# Designing a minibinder for a Ras and EF-hand domain-containing protein

A tryptophan on a beta strand, accompanied by phenylalanines and isoleucines, marks the binding site on this target, a Ras and EF-hand domain-containing protein from Rhabditida.

Target sequence: MICLQPRPDYSPERIFKVVFVGDSAVGKTCFLHRFCHNRFKPLFNATIGVDFTVKTIRLQNRVVAVQLWDTAGQERFRSITKQYFRKADGVILMYDVTSEQSFLNVRNWIDSVKAGVDENCVMCLVGNKVDLFANDHARALTFKHGQKLAEEFGMLFFETSAFTGYNVNDCMKAVAMRLQEREDEDLQEALKLDMGVQGKQRSWCCL

Starting binder, a helical design of 68 residues: ESLEERFDRLLAKVANAQTWAEFFYYGEETARTIARAHDAGASEELMDDLFRQFMDTLVDQIPFLFRQ

Modelled complex:
Amino acid sequence: MICLQPRPDYSPERIFKVVFVGDSAVGKTCFLHRFCHNRFKPLFNATIGVDFTVKTIRLQNRVVAVQLWDTAGQERFRSITKQYFRKADGVILMYDVTSEQSFLNVRNWIDSVKAGVDENCVMCLVGNKVDLFANDHARALTFKHGQKLAEEFGMLFFETSAFTGYNVNDCMKAVAMRLQEREDEDLQEALKLDMGVQGKQRSWCCL
Amino acid sequence: ESLEERFDRLLAKVANAQTWAEFFYYGEETARTIARAHDAGASEELMDDLFRQFMDTLVDQIPFLFRQ
């Protein structure tokens, strides 16, 4: 049976928070600008070192809204780093396929992420800068290096080029789909608990 | 007005912003107030709390403004 959603006002009830992490030179900001086509820069970046944008992502017959957060790294406010992950629904961990050091640092980023997010947070590993070829022998990291790391931690995995746009949209669609799937699973579970709760005698009914 | 009173007032204006212009204006004033608290010697525990409230307020208000 095909489930057709009504033709809409695509006004999703919530906007998923997705945060970008990774070493400073891996292309996080370029990836964001490629995906969003948006150069909106609130003064927050200059003052406290974070920036965000909101984007809709069209899946087959639904629309997912995300708030995408990036950081410029304000060293004098260590507390902002701690709060950056609050309420994150998804995390994109990025490394540079031409930089072995950026890949080695991913495990440290994973530790930081896991300390700050819910166990249900969607995680996606991104190997960026595949446009800086040559062939495989010029790359510091192969596809298998990233794939194995992502499998170890249960993450989605993509290789991208923020410079050319390769896989940028496909990566974000996959993240959005997983976010929506998890939201749907949580709703189904909440409905089961609500039906079970209605079958129980509540304490204030006996006052 | 103390810095604490100023933070609370500005944060409430972020939480009730009806336009992106209000949101960014009061958001930036809130961020500057946090920076002033830091420069005045606020403890690490206080700074954690100020940023927590600020980030939560930003994240929670964005859906309302996006739907405008």

Every structure and every effect on binding here comes from computational prediction, and none from measurement. Each step mutates the best design so far. Residues belong to the binder unless marked as the target's.

## Step 1: F23Y/R32N

May I ask whether F23Y/R32N is bad news for binding?

Result: No, the prediction is neither good nor bad. On helix 2, Tyr23 rests against target Phe52 as phenylalanine does. Asn32 gains a hydrogen bond to target Thr47 while Glu28 loses one, perhaps an even trade. The starting design stays.

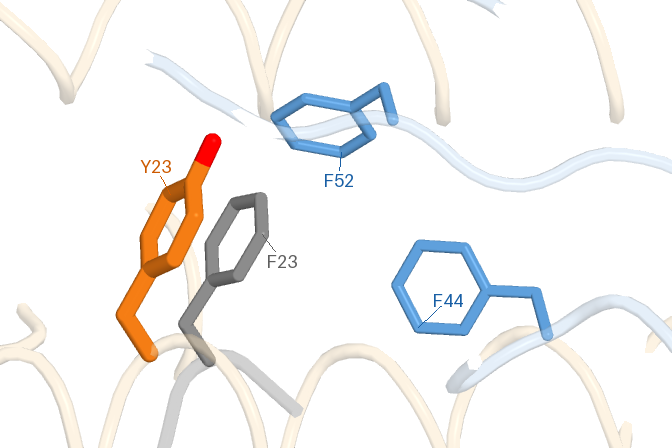
F23Y, with the old side chain gray, the new one orange, and target Phe44 and Phe52 blue. Here and below, any dashes link polar atoms that lie close in one sampled model; the discussion ignores those that don't recur across predictions.

## Step 2: F23W/F66Y

Is binding diminished in the F23W/F66Y variant?

Result: Yes, predicted binding is diminished. Trp23 adds target Phe44 to its contacts, and Tyr66 on helix 3 adds target Pro8, Pro12 and Ala65. Losses elsewhere, including Val59 against target Trp69, may outweigh this broader packing. Neither mutation is kept.

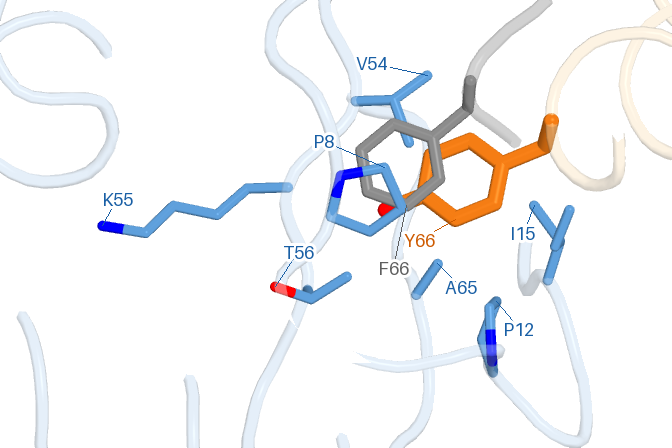
F66Y with target Pro8, Pro12, Ile15 and Thr56.

## Step 3: A31S/A35I

Claim: A31S/A35I binds better than the best design so far. Agree or disagree?

Result: Disagree; it is modelled as about equal. On helix 2, Ser31 hydrogen-bonds to target Thr47 where alanine only packs, and the larger Ile35 reaches target Thr47 and Phe77. Glu28 loses its bond to that threonine, possibly cancelling the gains.

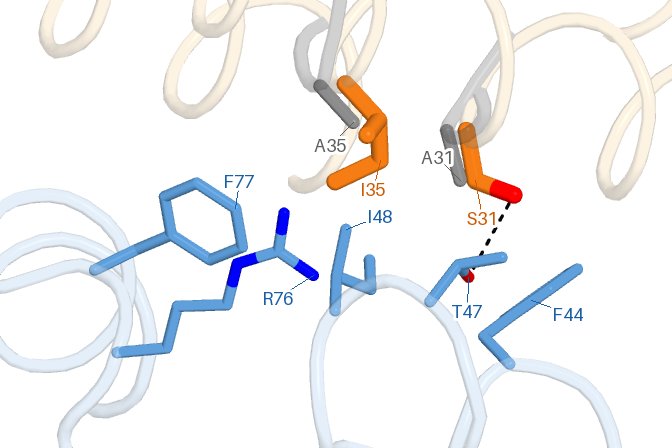
A31S/A35I with target Thr47, Ile48 and Phe77.

## Step 4: H38Q/E44N

Is the H38Q/E44N variant a stronger binder?

Result: No, it is expected to bind about as well. Gln38 preserves histidine's contact with target Phe77 and adds a hydrogen bond to the backbone of target Arg76, without evident benefit. Position 44 remains peripheral.

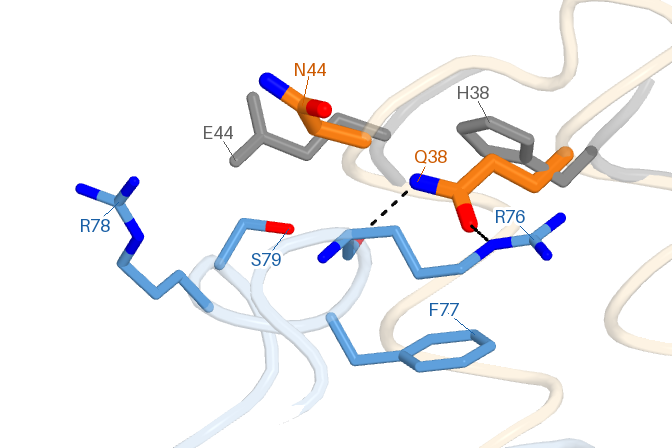
H38Q/E44N with target Arg76, Phe77 and Ser79.

## Step 5: E44D/R52L

Briefly: E44D/R52L and binding?

Result: No predicted effect. On helix 3, Leu52 lies against target Gln83 and Arg86 just as arginine does, suggesting that the positive charge is dispensable. Asp44, like glutamate, only grazes target Ser79.

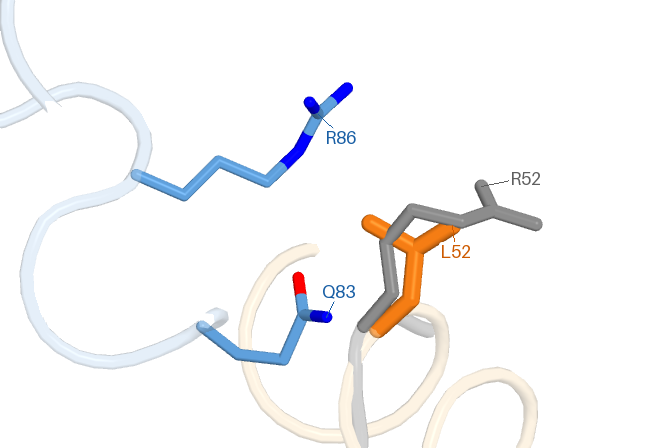
R52L with target Gln83 and Arg86.

## Step 6: G27N/D60E

Is G27N/D60E something I'd regret ordering, binding-wise?

Result: Not really; computed binding is unchanged. Both positions start with little contact. Asn27 now hydrogen-bonds to target Asn45, and the longer Glu60 forms a salt bridge with target Lys87. These polar pairs may only repay the cost of displacing water.

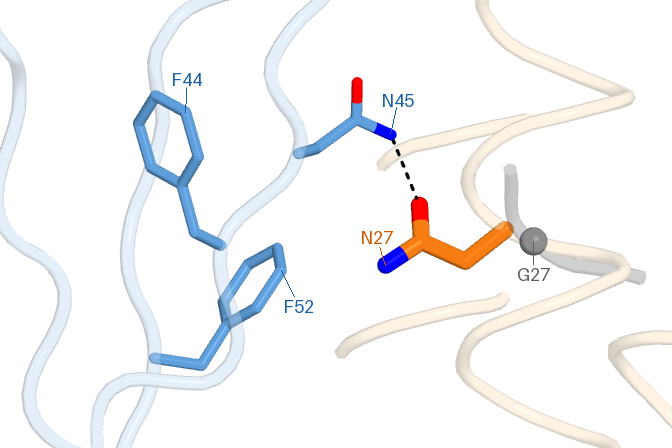
G27N with target Phe44, Asn45 and Phe52.

## Step 7: F24A/D48Q

If you don't mind my asking, is F24A/D48Q bad news for binding?

Result: No, it is predicted to be neutral. Ala24 gives up the ring's contacts with target Phe40, Pro42 and Phe52, and Gln48 drops aspartate's hydrogen bond to target Ser79. Either these matter little, or new packing by Phe54 and Met55 compensates.

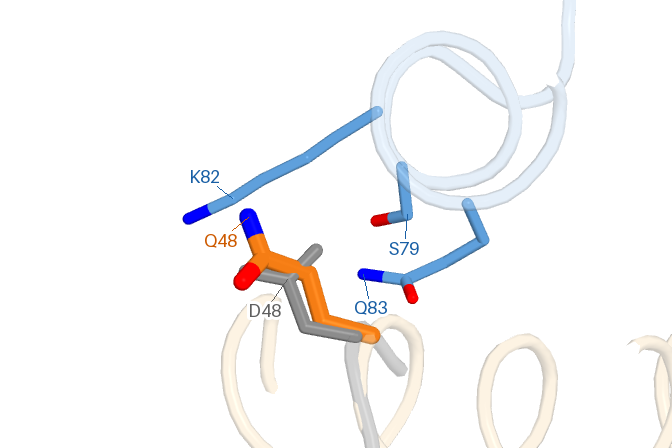
D48Q with target Ser79, Lys82 and Gln83.

## Step 8: W20A/E28W

Does W20A/E28W diminish binding to the target?

Result: Yes, modelled binding is diminished. On helix 2, Ala20 cannot reach target Phe52 as tryptophan does. Trp28 forfeits glutamate's hydrogen bonds to target Thr47 and the target Phe44 backbone, and its bulk finds little to rest on. Either loss could be responsible.

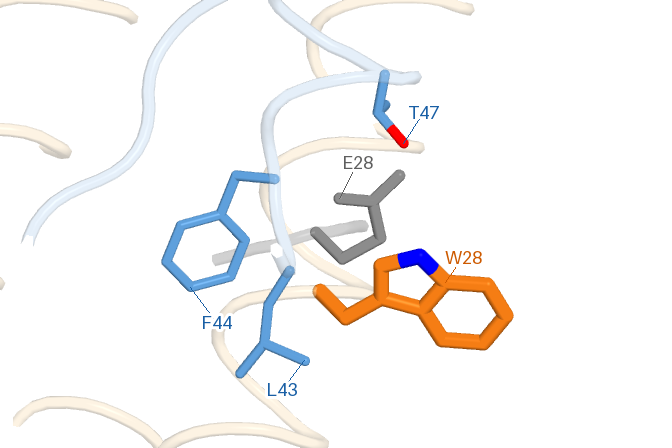
E28W with target Leu43, Phe44 and Thr47.

## Step 9: M47L/F51L

Claim: M47L/F51L outdoes the best design so far. Agree or disagree?

Result: Disagree; predicted binding is about equal. On helix 3, Leu47 loses methionine's contact with target Phe77. Leu51 lets go of target Ile48 but retains target Phe77, Ser79, Ile80 and Gln83, so a smaller hydrophobic residue seems sufficient. The starting design still stands.

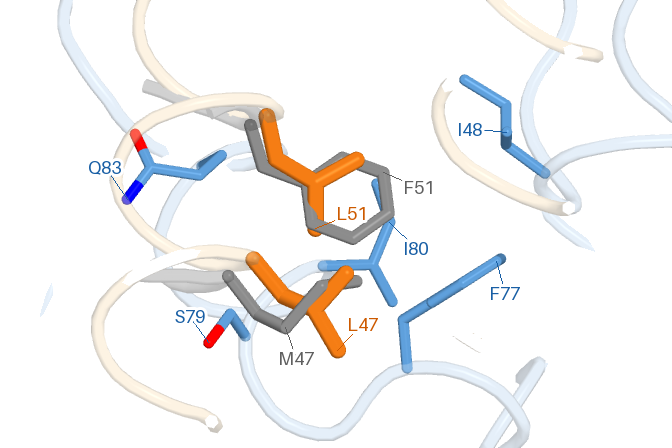
M47L/F51L with target Ile48, Phe77 and Ile80.

## Step 10: F24T/F51L

Is the F24T/F51L variant a stronger binder?

Result: Yes, it is predicted to be stronger. Thr24 meets target Leu43 in place of target Phe40, Pro42 and Phe52. Leu51 holds target Phe77, Ser79 and Ile80, releasing target Ile48 and Gln83. Removing both rings may let the helices settle differently, since pairs that remove just one are neutral. Both mutations carry forward.

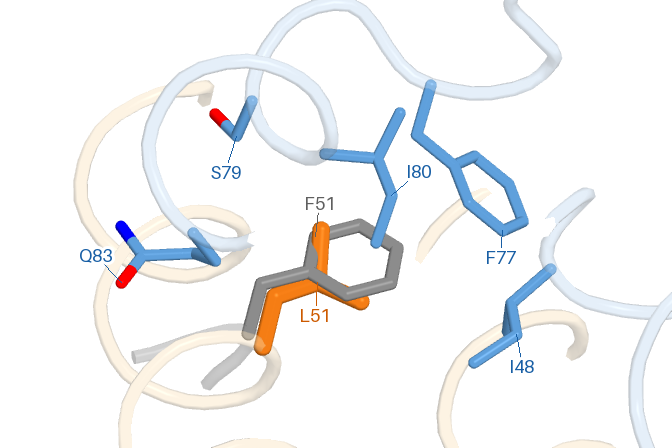
F51L with target Phe77, Ser79 and Ile80.

## Step 11: P63E/F66Y

Briefly: P63E/F66Y and binding?

Result: A predicted improvement. Near the end of helix 3, Tyr66 keeps phenylalanine's packing against target Ile15 and Val54, adds target Pro12, Lys55 and Ala65, and hydrogen-bonds to the backbone and side chain of target Thr56. Glu63 touches target Ile15 as proline does. Replacing proline may regularize the helix and help place the tyrosine, which lacks these bonds in step 2. Both mutations carry forward.

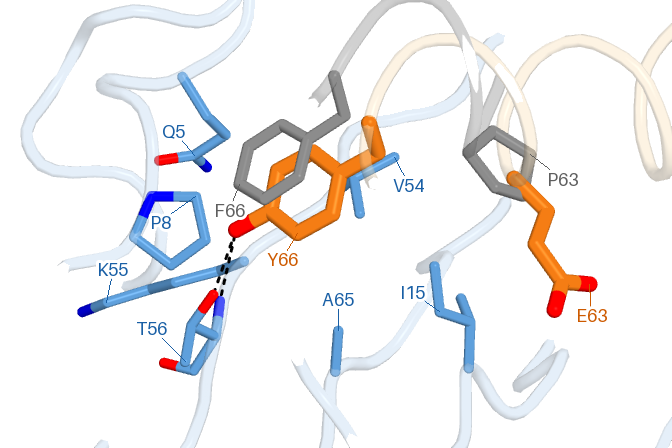
P63E/F66Y with target Ile15, Val54 and Thr56.

## Step 12: W20Y/V59L

Would I regret ordering W20Y/V59L?

Result: Probably; computed binding gets worse. Trp20 now leans on target Leu4, a contact that Tyr20 loses. Leu59 reaches target Lys17 and Lys87 but lacks valine's backbone hydrogen bond to target Gln67, and Ile62 parts from target Trp69. The losses seem to dominate.

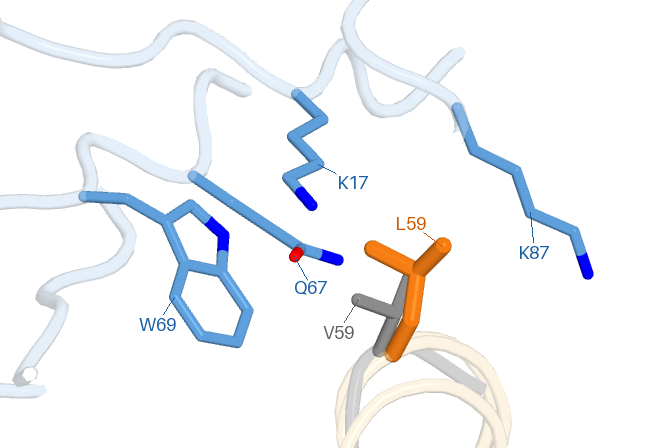
V59L with target Lys17, Gln67, Trp69 and Lys87.

## Step 13: W20I/D39W

May I ask whether W20I/D39W is bad news for binding?

Result: Yes, the prediction is very bad news. Ile20 touches target Phe40 instead of target Leu4, while Phe23 leaves target Phe52 and Leu58 leaves target Trp69. Position 39 has no lasting contact before or after, and the contacts do not clearly explain so large a drop.

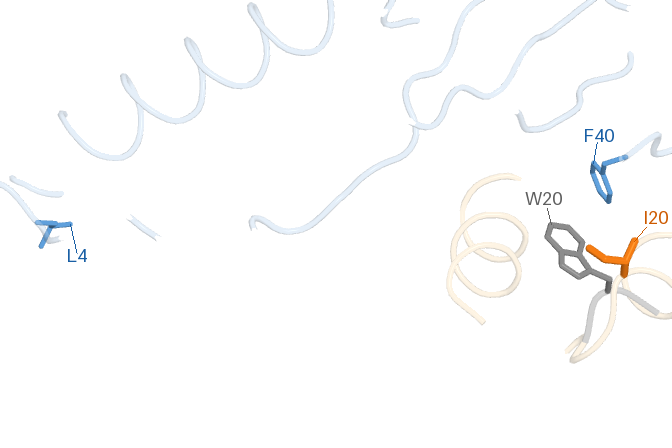
W20I with target Leu4 and Phe40.

## Step 14: M47F/V59Y

Is binding diminished in the M47F/V59Y variant?

Result: No, it is modelled as undiminished. Phe47 takes over methionine's place against target Phe77. Tyr59 swaps the backbone hydrogen bond for packing along target Lys17, Gln67 and Lys87, apparently an even exchange. Neither mutation is kept.

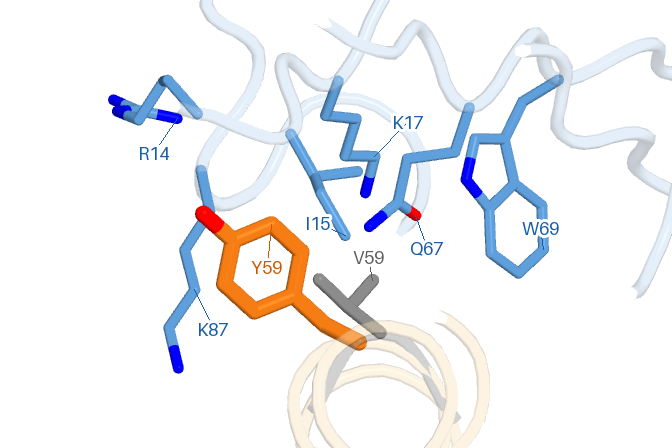
V59Y with target Lys17, Gln67 and Lys87.

## Step 15: L51F/Y66F

Claim: L51F/Y66F binds better than the best design so far. Agree or disagree?

Result: Disagree; it is expected to bind worse. Phe51 recovers target Ile48 and Gln83, but Phe66, lacking a hydroxyl, loses the hydrogen bonds to target Thr56. This fits a role for those bonds, although neither reversal is tested alone.

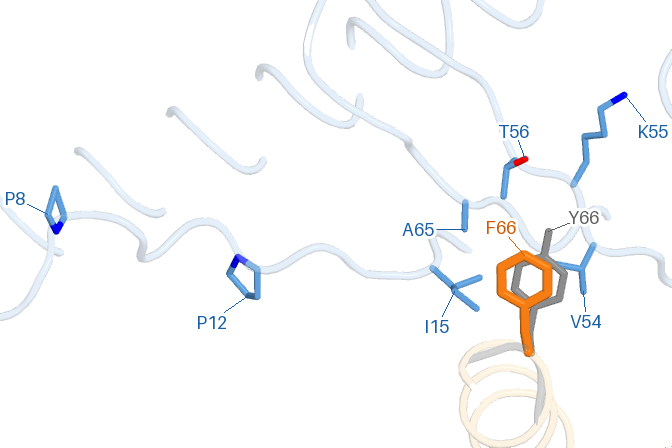
Y66F with target Ile15, Val54 and Thr56.

## Step 16: E28D/I34R

Is the E28D/I34R variant a stronger binder?

Result: No, it is predicted to be far weaker. Neither helix 2 position has much target contact before or after, yet Met47 and Leu51 both lose target Phe77. A charged arginine replacing hydrophobic Ile34 may disturb the binder's own packing.

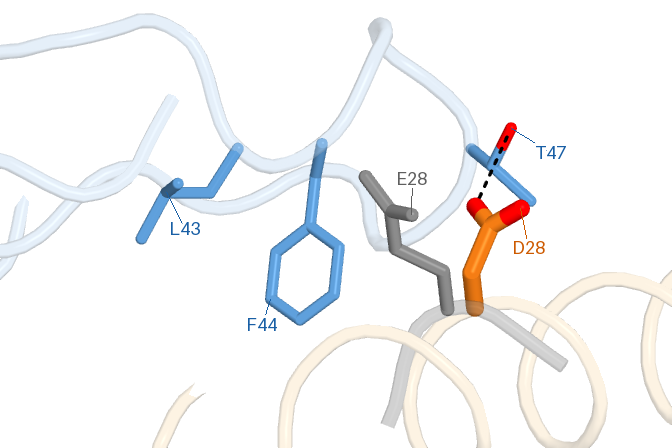
E28D with target Leu43, Phe44 and Thr47.

## Step 17: A31L/A35Q

Briefly: A31L/A35Q and binding?

Result: A predicted impairment. Leu31 trades alanine's contact with target Thr47 for target Phe44 and Ile48, the very residues that Phe54 loses, while Gln35 reaches target Phe77. The extra bulk on helix 2 may crowd out helix 3.

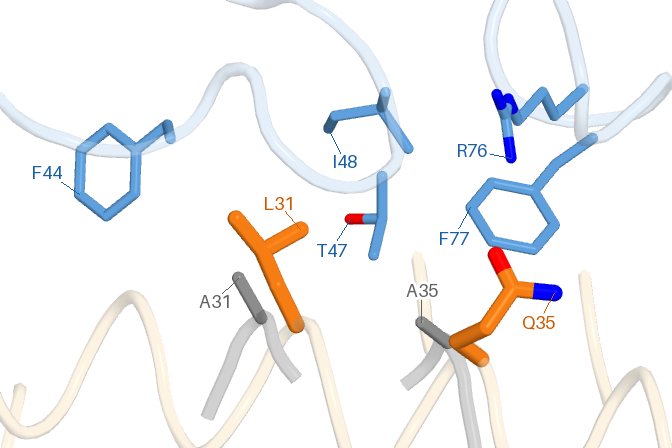
A31L/A35Q with target Phe44, Ile48 and Phe77.

## What does this target want from a binder?

The best design overall is F24T/F51L/P63E/F66Y, predicted to bind far better than the start, with a confidently modelled interface.

Final sequence: ESLEERFDRLLAKVANAQTWAEFTYYGEETARTIARAHDAGASEELMDDLLRQFMDTLVDQIEFLYRQ

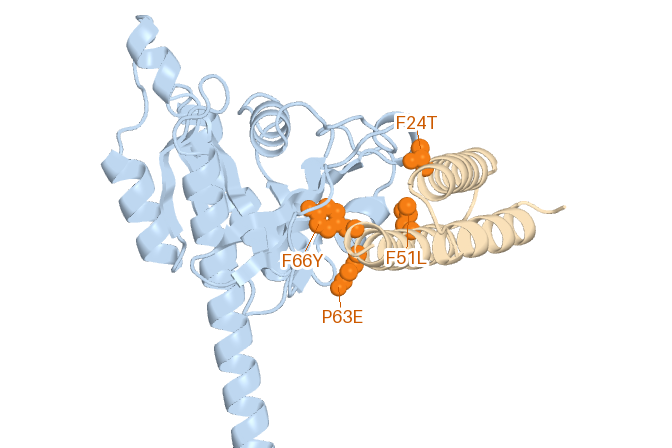
The final complex, with the target pale blue, the binder pale orange and the mutated side chains as orange spheres.

The predictions favor a hydrophobic face on helix 3. Phe54, Met55, Leu58 and Ile62 together cover target Phe44, Ile48, Phe52 and Trp69, though they are never mutated. Met47 and Leu51 meet target Phe77, and Asp56 pairs with target Arg86.

The predicted gains come in pairs: compact threonine at 24 with aliphatic leucine at 51, and helix-friendly glutamate at 63 with a tyrosine at 66 that hydrogen-bonds to target Thr56. Extra polar contacts at 27, 32, 38 and 60 bring no evident gain.

The predictions also favor keeping a large Trp20, a small residue at 31, Phe23, Glu28 and a hydrophobic Ile34. They argue against tryptophan at 23, 28 or 39, leucine at 31 or 59, and arginine at 34, though each warning rests on paired mutations.